# Tuning a nanobody against a helix-hairpin-helix protein

The target is a helix-hairpin-helix domain-containing protein from Gammaproteobacteria, possibly just one domain of it.

Target sequence: MAAKTQVDINKADAATLALALDGVGMAKAQDIVAHREKIGEFKSLEDLEQVRGIGPATIARNRDKILILPKE

Starting nanobody (VHH): QVQLQESGGGLVQAGGSLRLSCAVSGSGFSIDSVDWYRQAPGKQRELVASLSSSGITNYADSVKGRFTITRDNAKNTVYLQMNSLKPEDTAVYYCHADVFLDDNPYDTDDYWGQGTQVTVSS

Backbone model:
Amino acid sequence: MAAKTQVDINKADAATLALALDGVGMAKAQDIVAHREKIGEFKSLEDLEQVRGIGPATIARNRDKILILPKE
Amino acid sequence: QVQLQESGGGLVQAGGSLRLSCAVSGSGFSIDSVDWYRQAPGKQRELVASLSSSGITNYADSVKGRFTITRDNAKNTVYLQMNSLKPEDTAVYYCHADVFLDDNPYDTDDYWGQGTQVTVSS
């Protein structure tokens, strides 16, 4: 791997999230997408803990793979 | 330590049926959600069926009405019933689970089986 791959947590589809994020399978990735569409976009990495099964260890493993881009 | 082991694959005629099983073994775990994936030669791995911790199912369009995912929590076993099989269903099928380990109730880890070959002849 020549460069780090980052994924936009607020825009990537579930398949992309599941491929990119360590410890996140397709069902969990769908929960991420459902959260941002029904509850609201993630504003910080800690907001991901609102998704069942995503806790501090999952966030730490994936911190450098996740982009949280500012809203317009 | 959690391990997934698939069984039930094999060679079957088009129109036939197979039931895949995925036994989840180990100690100190609880299964949160389960999936079946498949990968045909030269293709990307694709989701076939998903079963959430709340019982919500999701199926790839290509298998809807033909495949059914279920689980038996008492046996820690996941099943994929595959009916009306087509040659296009030929692939290695992988069981995948998101699992809480007892020492971390906040995060799931994901686990994969080794895969089982399904070959559907015309």

Residues are numbered sequentially along each chain, and all mutations are in the nanobody. Every structure and binding outcome here is computed, not measured.

The nanobody's CDR3 lies along the target's Arg52–Gly55 loop and the start of the following helix, making contact through Phe100, Asp107 and Thr108. In CDR1, Asp32 forms salt bridges with target Lys28 and Arg52, while framework residues Tyr37 and Leu47 meet target Met26. This design is the first running best.

## 1. S33D

Ser33 in CDR1 only grazes target Ala27. With aspartate here, predicted binding is about the same, so the starting design stays. Asp33 rests against Ala27 and forms a salt bridge with target Lys28, but it also sits near target Asp31, where repulsion may offset the attraction.

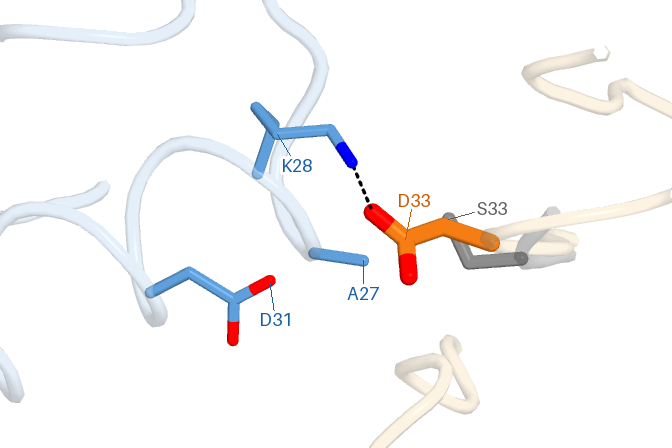
S33D beside target Ala27, Lys28 and Asp31, with the old side chain gray, the new one orange and target residues blue. Each close-up shows one of several predicted models, with close polar atoms joined by dashes; only those that persist from model to model count as bonds in the text.

## 2. D32N

This mutation removes the charge that Asp32 pairs with target Lys28 and Arg52. The modelled interface is essentially as good as before, and the running best is unchanged. Asn32 still touches and hydrogen-bonds to Arg52, while Lys28 gains a salt bridge from nanobody Asp98 and a hydrogen bond from Thr108. That rearrangement probably compensates.

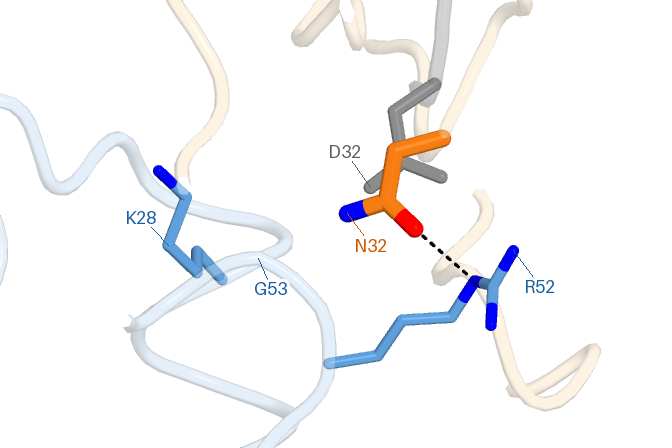
D32N with target Lys28, Arg52 and Gly53.

## 3. S33N + F100H

Ser33 lightly touches target Ala27, and Phe100 in CDR3 lies against target Arg52 and Gly53. The pair is predicted to weaken binding and is dropped. No reliable pose emerges. Histidine may cover the loop less well than the larger, less polar phenylalanine, but the mutations cannot be separated.

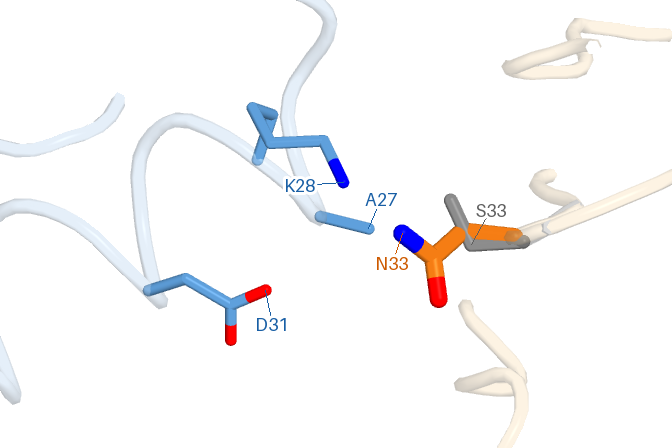
S33N near target Ala27, Lys28 and Asp31, with the variant laid onto the earlier design's pose.

## 4. D107S

Asp107 in CDR3 hydrogen-bonds to the backbone of target Gly55, Ala57 and Thr58, and to the Thr58 side chain. Serine is predicted to destabilize the complex, so aspartate stays. The variant's placement is uncertain, but the chemistry suggests a reason. A helix's first turn exposes backbone NH groups, which a carboxylate can cap more fully than a short, neutral hydroxyl.

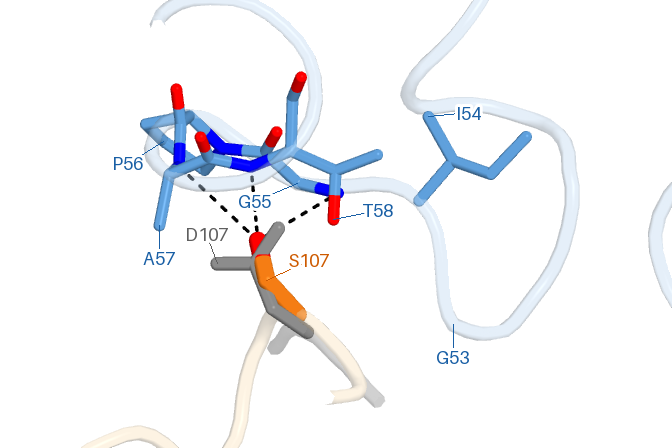
D107S beside the target stretch from Gly53 to Thr58.

## 5. D32Y + D107H

Aromatic rings replace both Asp32, the partner of target Lys28 and Arg52, and Asp107, which caps the target helix. Predicted binding is far weaker, and the variant is discarded. The model finds no dependable arrangement. Losing both carboxylates while adding bulk is a plausible cause, though each mutation's share is unknown.

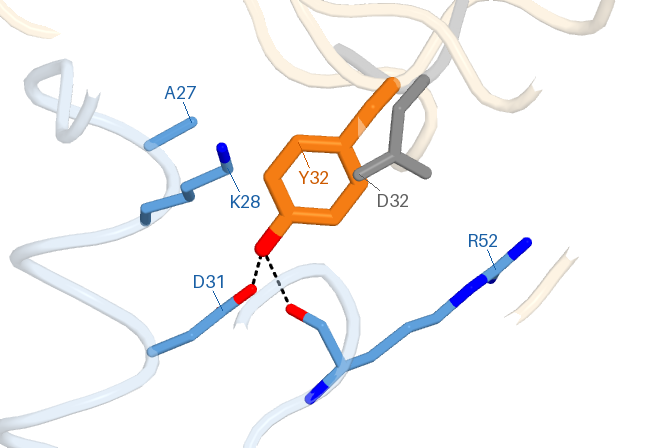
D32Y with target Ala27, Lys28, Asp31 and Arg52.

## 6. D32T + Y106L

Asp32 again gives up its salt bridges, while Tyr106 in CDR3, which skims target Gly53 through Pro56, becomes leucine. The modelled interface deteriorates, and neither mutation is kept. With no settled pose, the cause is open: threonine may not reach target Arg52 as asparagine does, or the tyrosine may help shape CDR3.

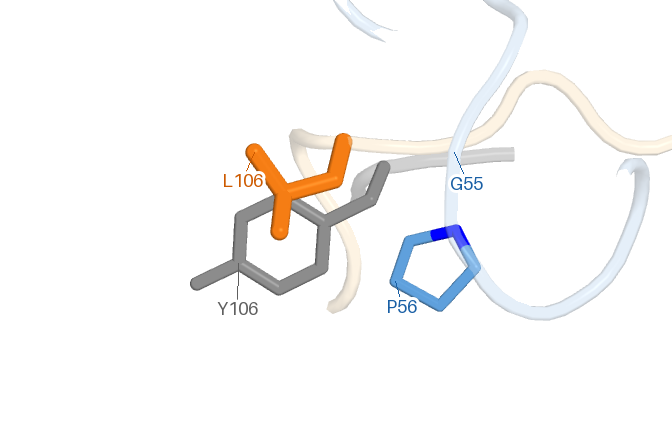
Y106L next to target Gly55 and Pro56.

## 7. S50H + T108S

Ser50 in CDR2 brushes target Ala27 and Gln30. Thr108 in CDR3 sits against target Gly53 and hydrogen-bonds to its backbone. Together the mutations are predicted to weaken binding, so the running best holds. The pose is unresolved. Histidine could crowd the target helix, or losing threonine's methyl group could loosen CDR3.

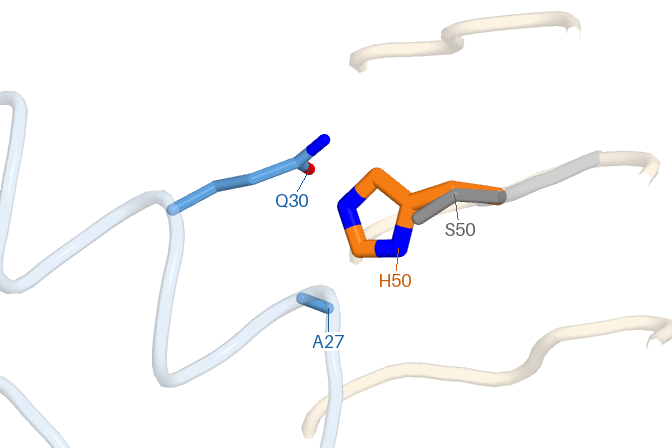
S50H near target Ala27 and Gln30, with the variant laid onto the earlier design's pose.

## 8. N58I + L101R

Asn58 in CDR2 makes marginal contact with target Gln30, and Leu101 in CDR3 has no consistent partner. Predicted binding hardly changes, and the pair is not adopted. Ile58 fits against Gln30, while Arg101 also lacks a steady contact. The added packing may be worth little, or the arginine may cancel it.

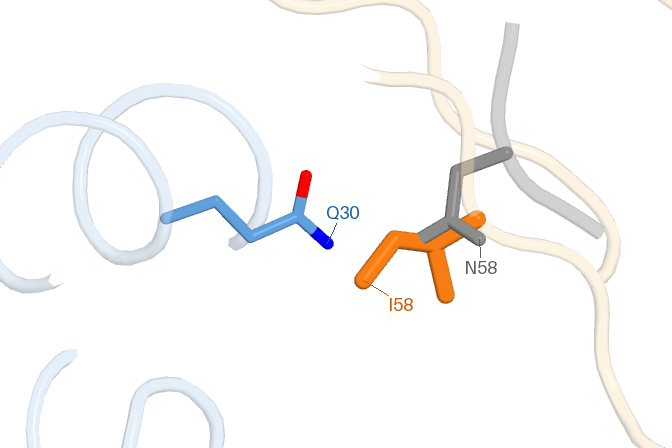
N58I beside target Gln30.

## 9. Y106V + D107S

These CDR3 neighbors both shrink: Tyr106, which grazes the target loop, and Asp107, which caps the helix after it. The variant is predicted to destabilize the complex and is set aside. It has no trustworthy pose. D107S does harm on its own in variant 4, so this says little about valine.

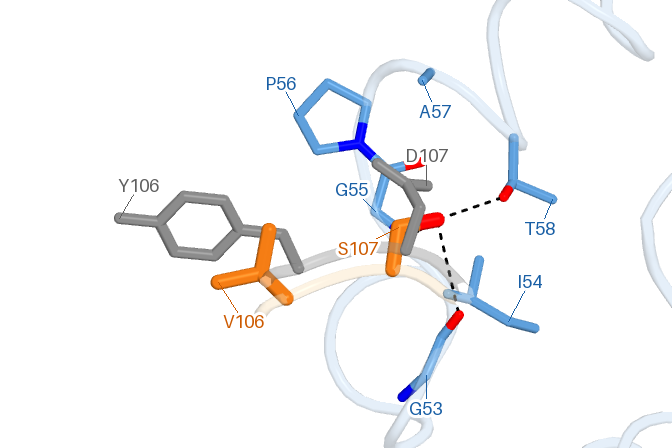
Y106V + D107S along target Gly53 through Thr58.

## 10. N58T + D107I

Nanobody Asn58 just reaches target Gln30, while Asp107 bonds to the exposed backbone of the target helix. Predicted binding is weaker, leaving the starting design in place. The model cannot position this variant reliably. D107I is the likelier cause, since isoleucine's side chain cannot accept hydrogen bonds, but it is not tested alone.

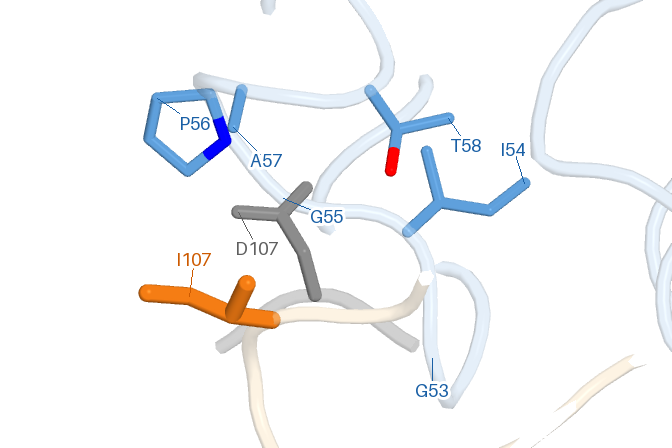
D107I facing target Gly53 through Thr58.

## 11. D98N + F100Q

Asp98 in CDR3 lies loosely beside target Gly23, Gly25, Ala27 and Lys28, and Phe100 covers target Arg52 and Gly53. With amides at both positions, the modelled interface deteriorates and the pair is rejected. No clear pose remains. As in variant 3, losing the phenyl ring is a suspect, but a second mutation clouds the comparison.

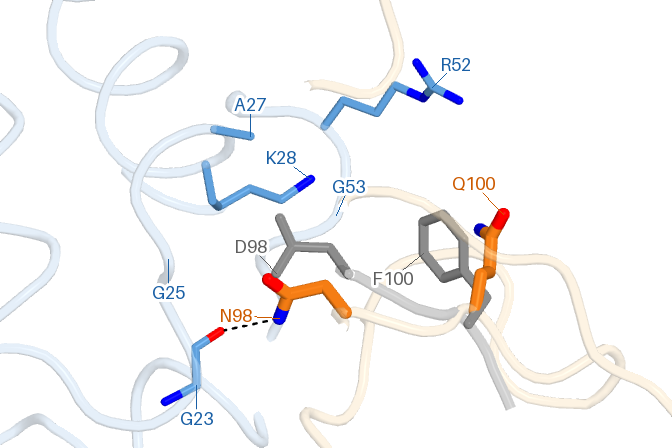
D98N + F100Q with target Gly23, Gly25, Ala27, Lys28, Arg52 and Gly53.

## 12. D32N + D35F

Asp32 pairs with target Lys28 and Arg52, and Asp35, also in CDR1, faintly touches target Met26 and Ala27. This combination is predicted to weaken binding and is not kept. Its pose is uncertain. Because D32N alone is about neutral, suspicion falls on D35F, whose ring may not fit against the target helix.

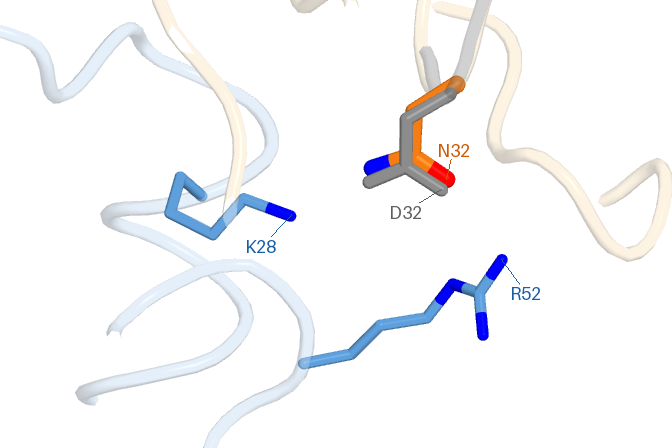
D32N near target Lys28 and Arg52, with the variant laid onto the earlier design's pose.

## 13. T108H

Thr108 lies close against target Gly53, and their backbones hydrogen-bond. Histidine is predicted to destabilize the complex, so threonine remains. The model offers no convincing placement. A compact, branched side chain may suit this close approach to the loop better than a ring.

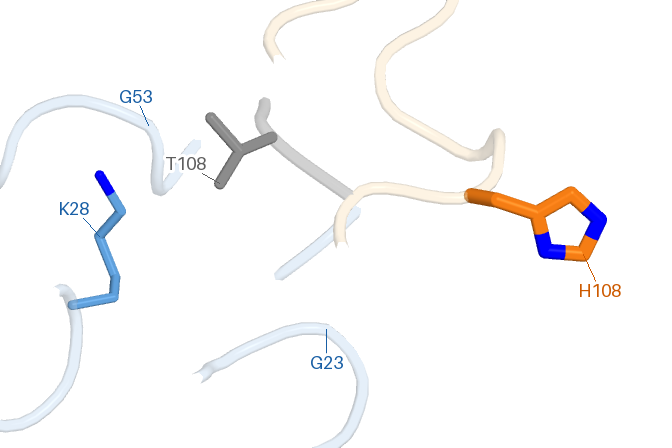
T108H near target Gly23, Lys28 and Gly53, with the variant laid onto the earlier design's pose.

## 14. N58I + D109Y

Nanobody Asn58 grazes target Gln30, and Asp109 in CDR3 grazes target Arg61. Predicted binding is stronger, and this variant becomes the running best. Ile58 again rests on Gln30, while Tyr109 lightly touches target Ala57 and Arg61. Variant 8 also carries N58I without a gain, which hints at the tyrosine. However, neither mutation is isolated, and these modest contacts do not fully explain the result.

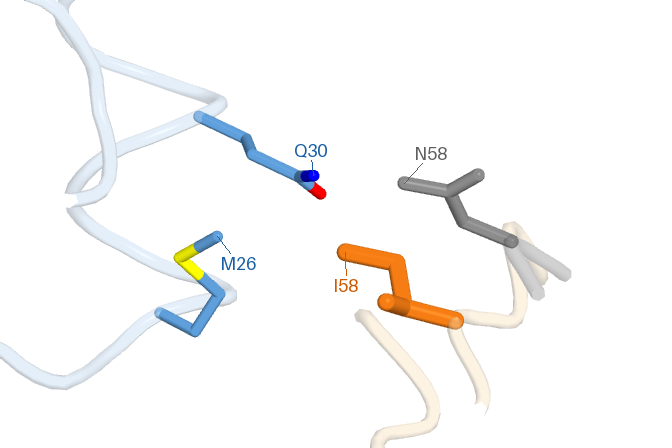
N58I with target Met26 and Gln30.

## 15. D107G

On the new running best, glycine removes the Asp107 side chain that bonds to target Gly55, Ala57 and Thr58. The modelled interface deteriorates sharply, so the mutation is dropped. No credible pose is found. Glycine cannot supply the helix cap and probably makes CDR3 floppier too.

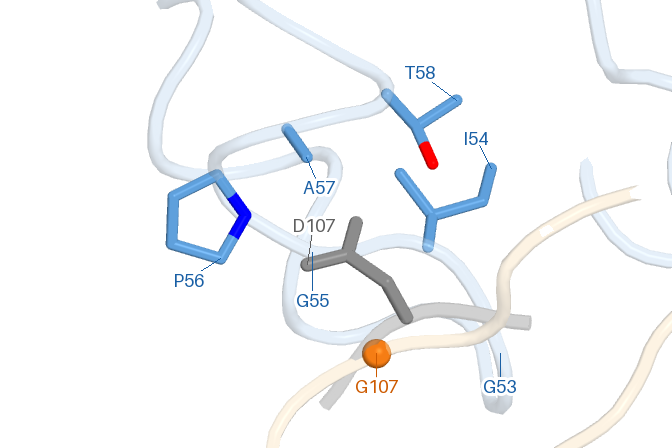
D107G beside target Gly53 through Thr58.

## 16. D98I

In the running best, Asp98 makes only slight contact with target Gly23 and Lys28. Isoleucine is predicted to strengthen binding greatly and is carried forward.

Ile98 sits against target Gly25. Elsewhere, nanobody Asp35 gains a hydrogen bond to the target's Met26 backbone, Ser50 meets Met26, and Tyr37 meets target Leu19, although Thr108 loses its packing against target Gly53. Burying a polar group without a good partner is costly, so a hydrocarbon side chain probably lets this face settle closer to the glycine-rich loop.

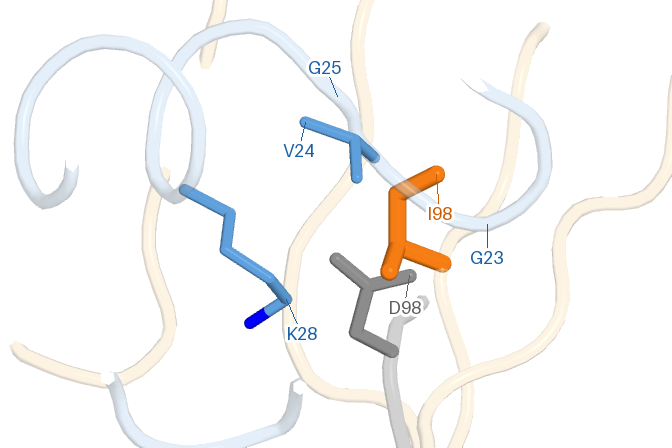
D98I with target Gly23, Val24, Gly25 and Lys28.

## 17. S33D + I56T

Ser33 still only brushes target Ala27, and Ile56 in CDR2 has no lasting target contact. The modelled interface improves, and both mutations join the running best. Asp33 lies against Ala27 and forms a salt bridge with target Lys28, while Thr56 makes no steady contact.

Unlike in variant 1, no close approach to target Asp31 appears. With Asp98 gone, Asp33 may also have less competition for Lys28. Both ideas are tentative, and I56T could contribute indirectly.

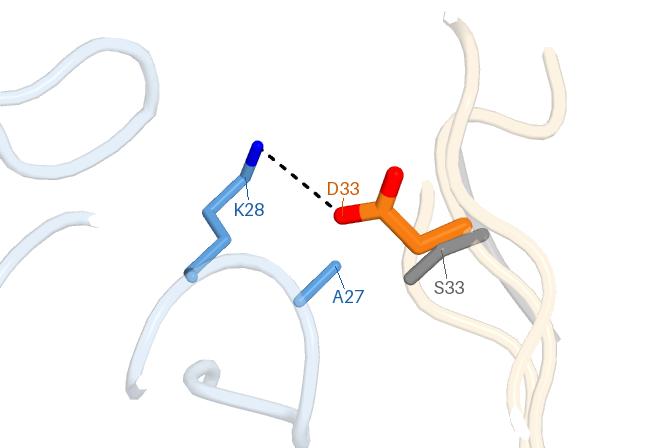
S33D beside target Ala27 and Lys28.

## 18. D32G + D110G

Asp32 bridges target Lys28 and Arg52, while Asp110 in CDR3 touches target Gly23 and hydrogen-bonds to its backbone. With glycine at both, predicted binding is far weaker, and the running best stands. The pose is no longer well defined. Lost polar contacts and extra loop flexibility could both matter, and neither position can be singled out.

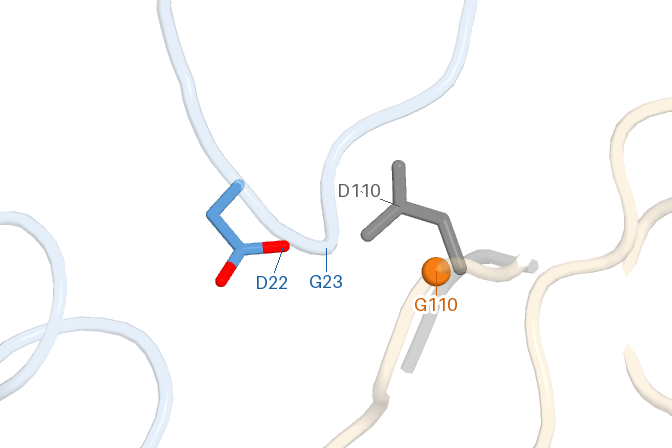
D110G near target Asp22 and Gly23.

## The final design and what the target wants

The overall best is variant 17, carrying S33D + I56T + N58I + D98I + D109Y. Its modelled interface is confident, and its predicted binding is far stronger than the starting design's.

Final sequence: QVQLQESGGGLVQAGGSLRLSCAVSGSGFSIDDVDWYRQAPGKQRELVASLSSSGTTIYADSVKGRFTITRDNAKNTVYLQMNSLKPEDTAVYYCHAIVFLDDNPYDTYDYWGQGTQVTVSS

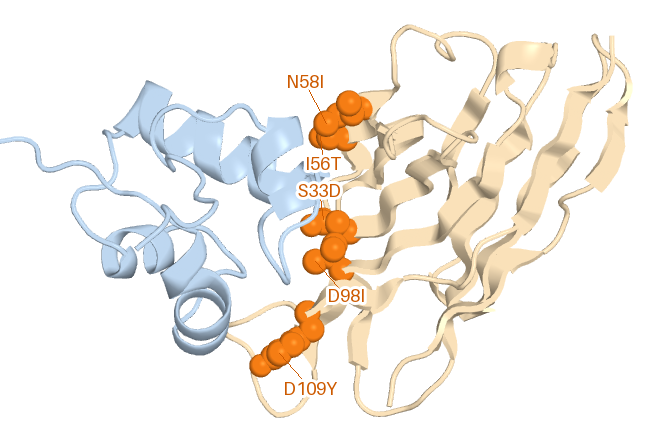
The final complex, with the target pale blue, the nanobody pale orange and side chains that differ from the start as orange spheres.

The predictions favor a binder that fits closely against the target's glycine-containing loops and satisfies their exposed backbone. Aspartate at nanobody position 107 caps the helix at target Ala57 and Thr58, and every variant replacing it fares worse. Isoleucine at 98, against target Gly25, gives the clearest gain from a single mutation. Compact Thr108 bonds to the backbone of target Gly23 and Gly53, with nanobody Tyr106 and Asp110 adding backbone bonds to target Gly55 and Gly23, respectively.

Around this core, the predictions favor aspartates at 32 and 33 facing the target's basic Lys28 and Arg52, although Asn32 is tolerated in the starting design and Asp33's benefit appears only alongside other mutations. Nanobody Phe100 covers target Arg52 and Gly53, Tyr109 lies against target Arg61, and Ile58 meets target Gln30. Nanobody Asp35, Tyr37, Leu47 and Ser50 hold the patch around target Leu19 and Met26.

The models argue against replacing Asp107 or putting histidine at 108. On weaker evidence from paired mutations, they also disfavor rings at 35 or 50, polar replacements for Phe100, and glycines at 32 and 110.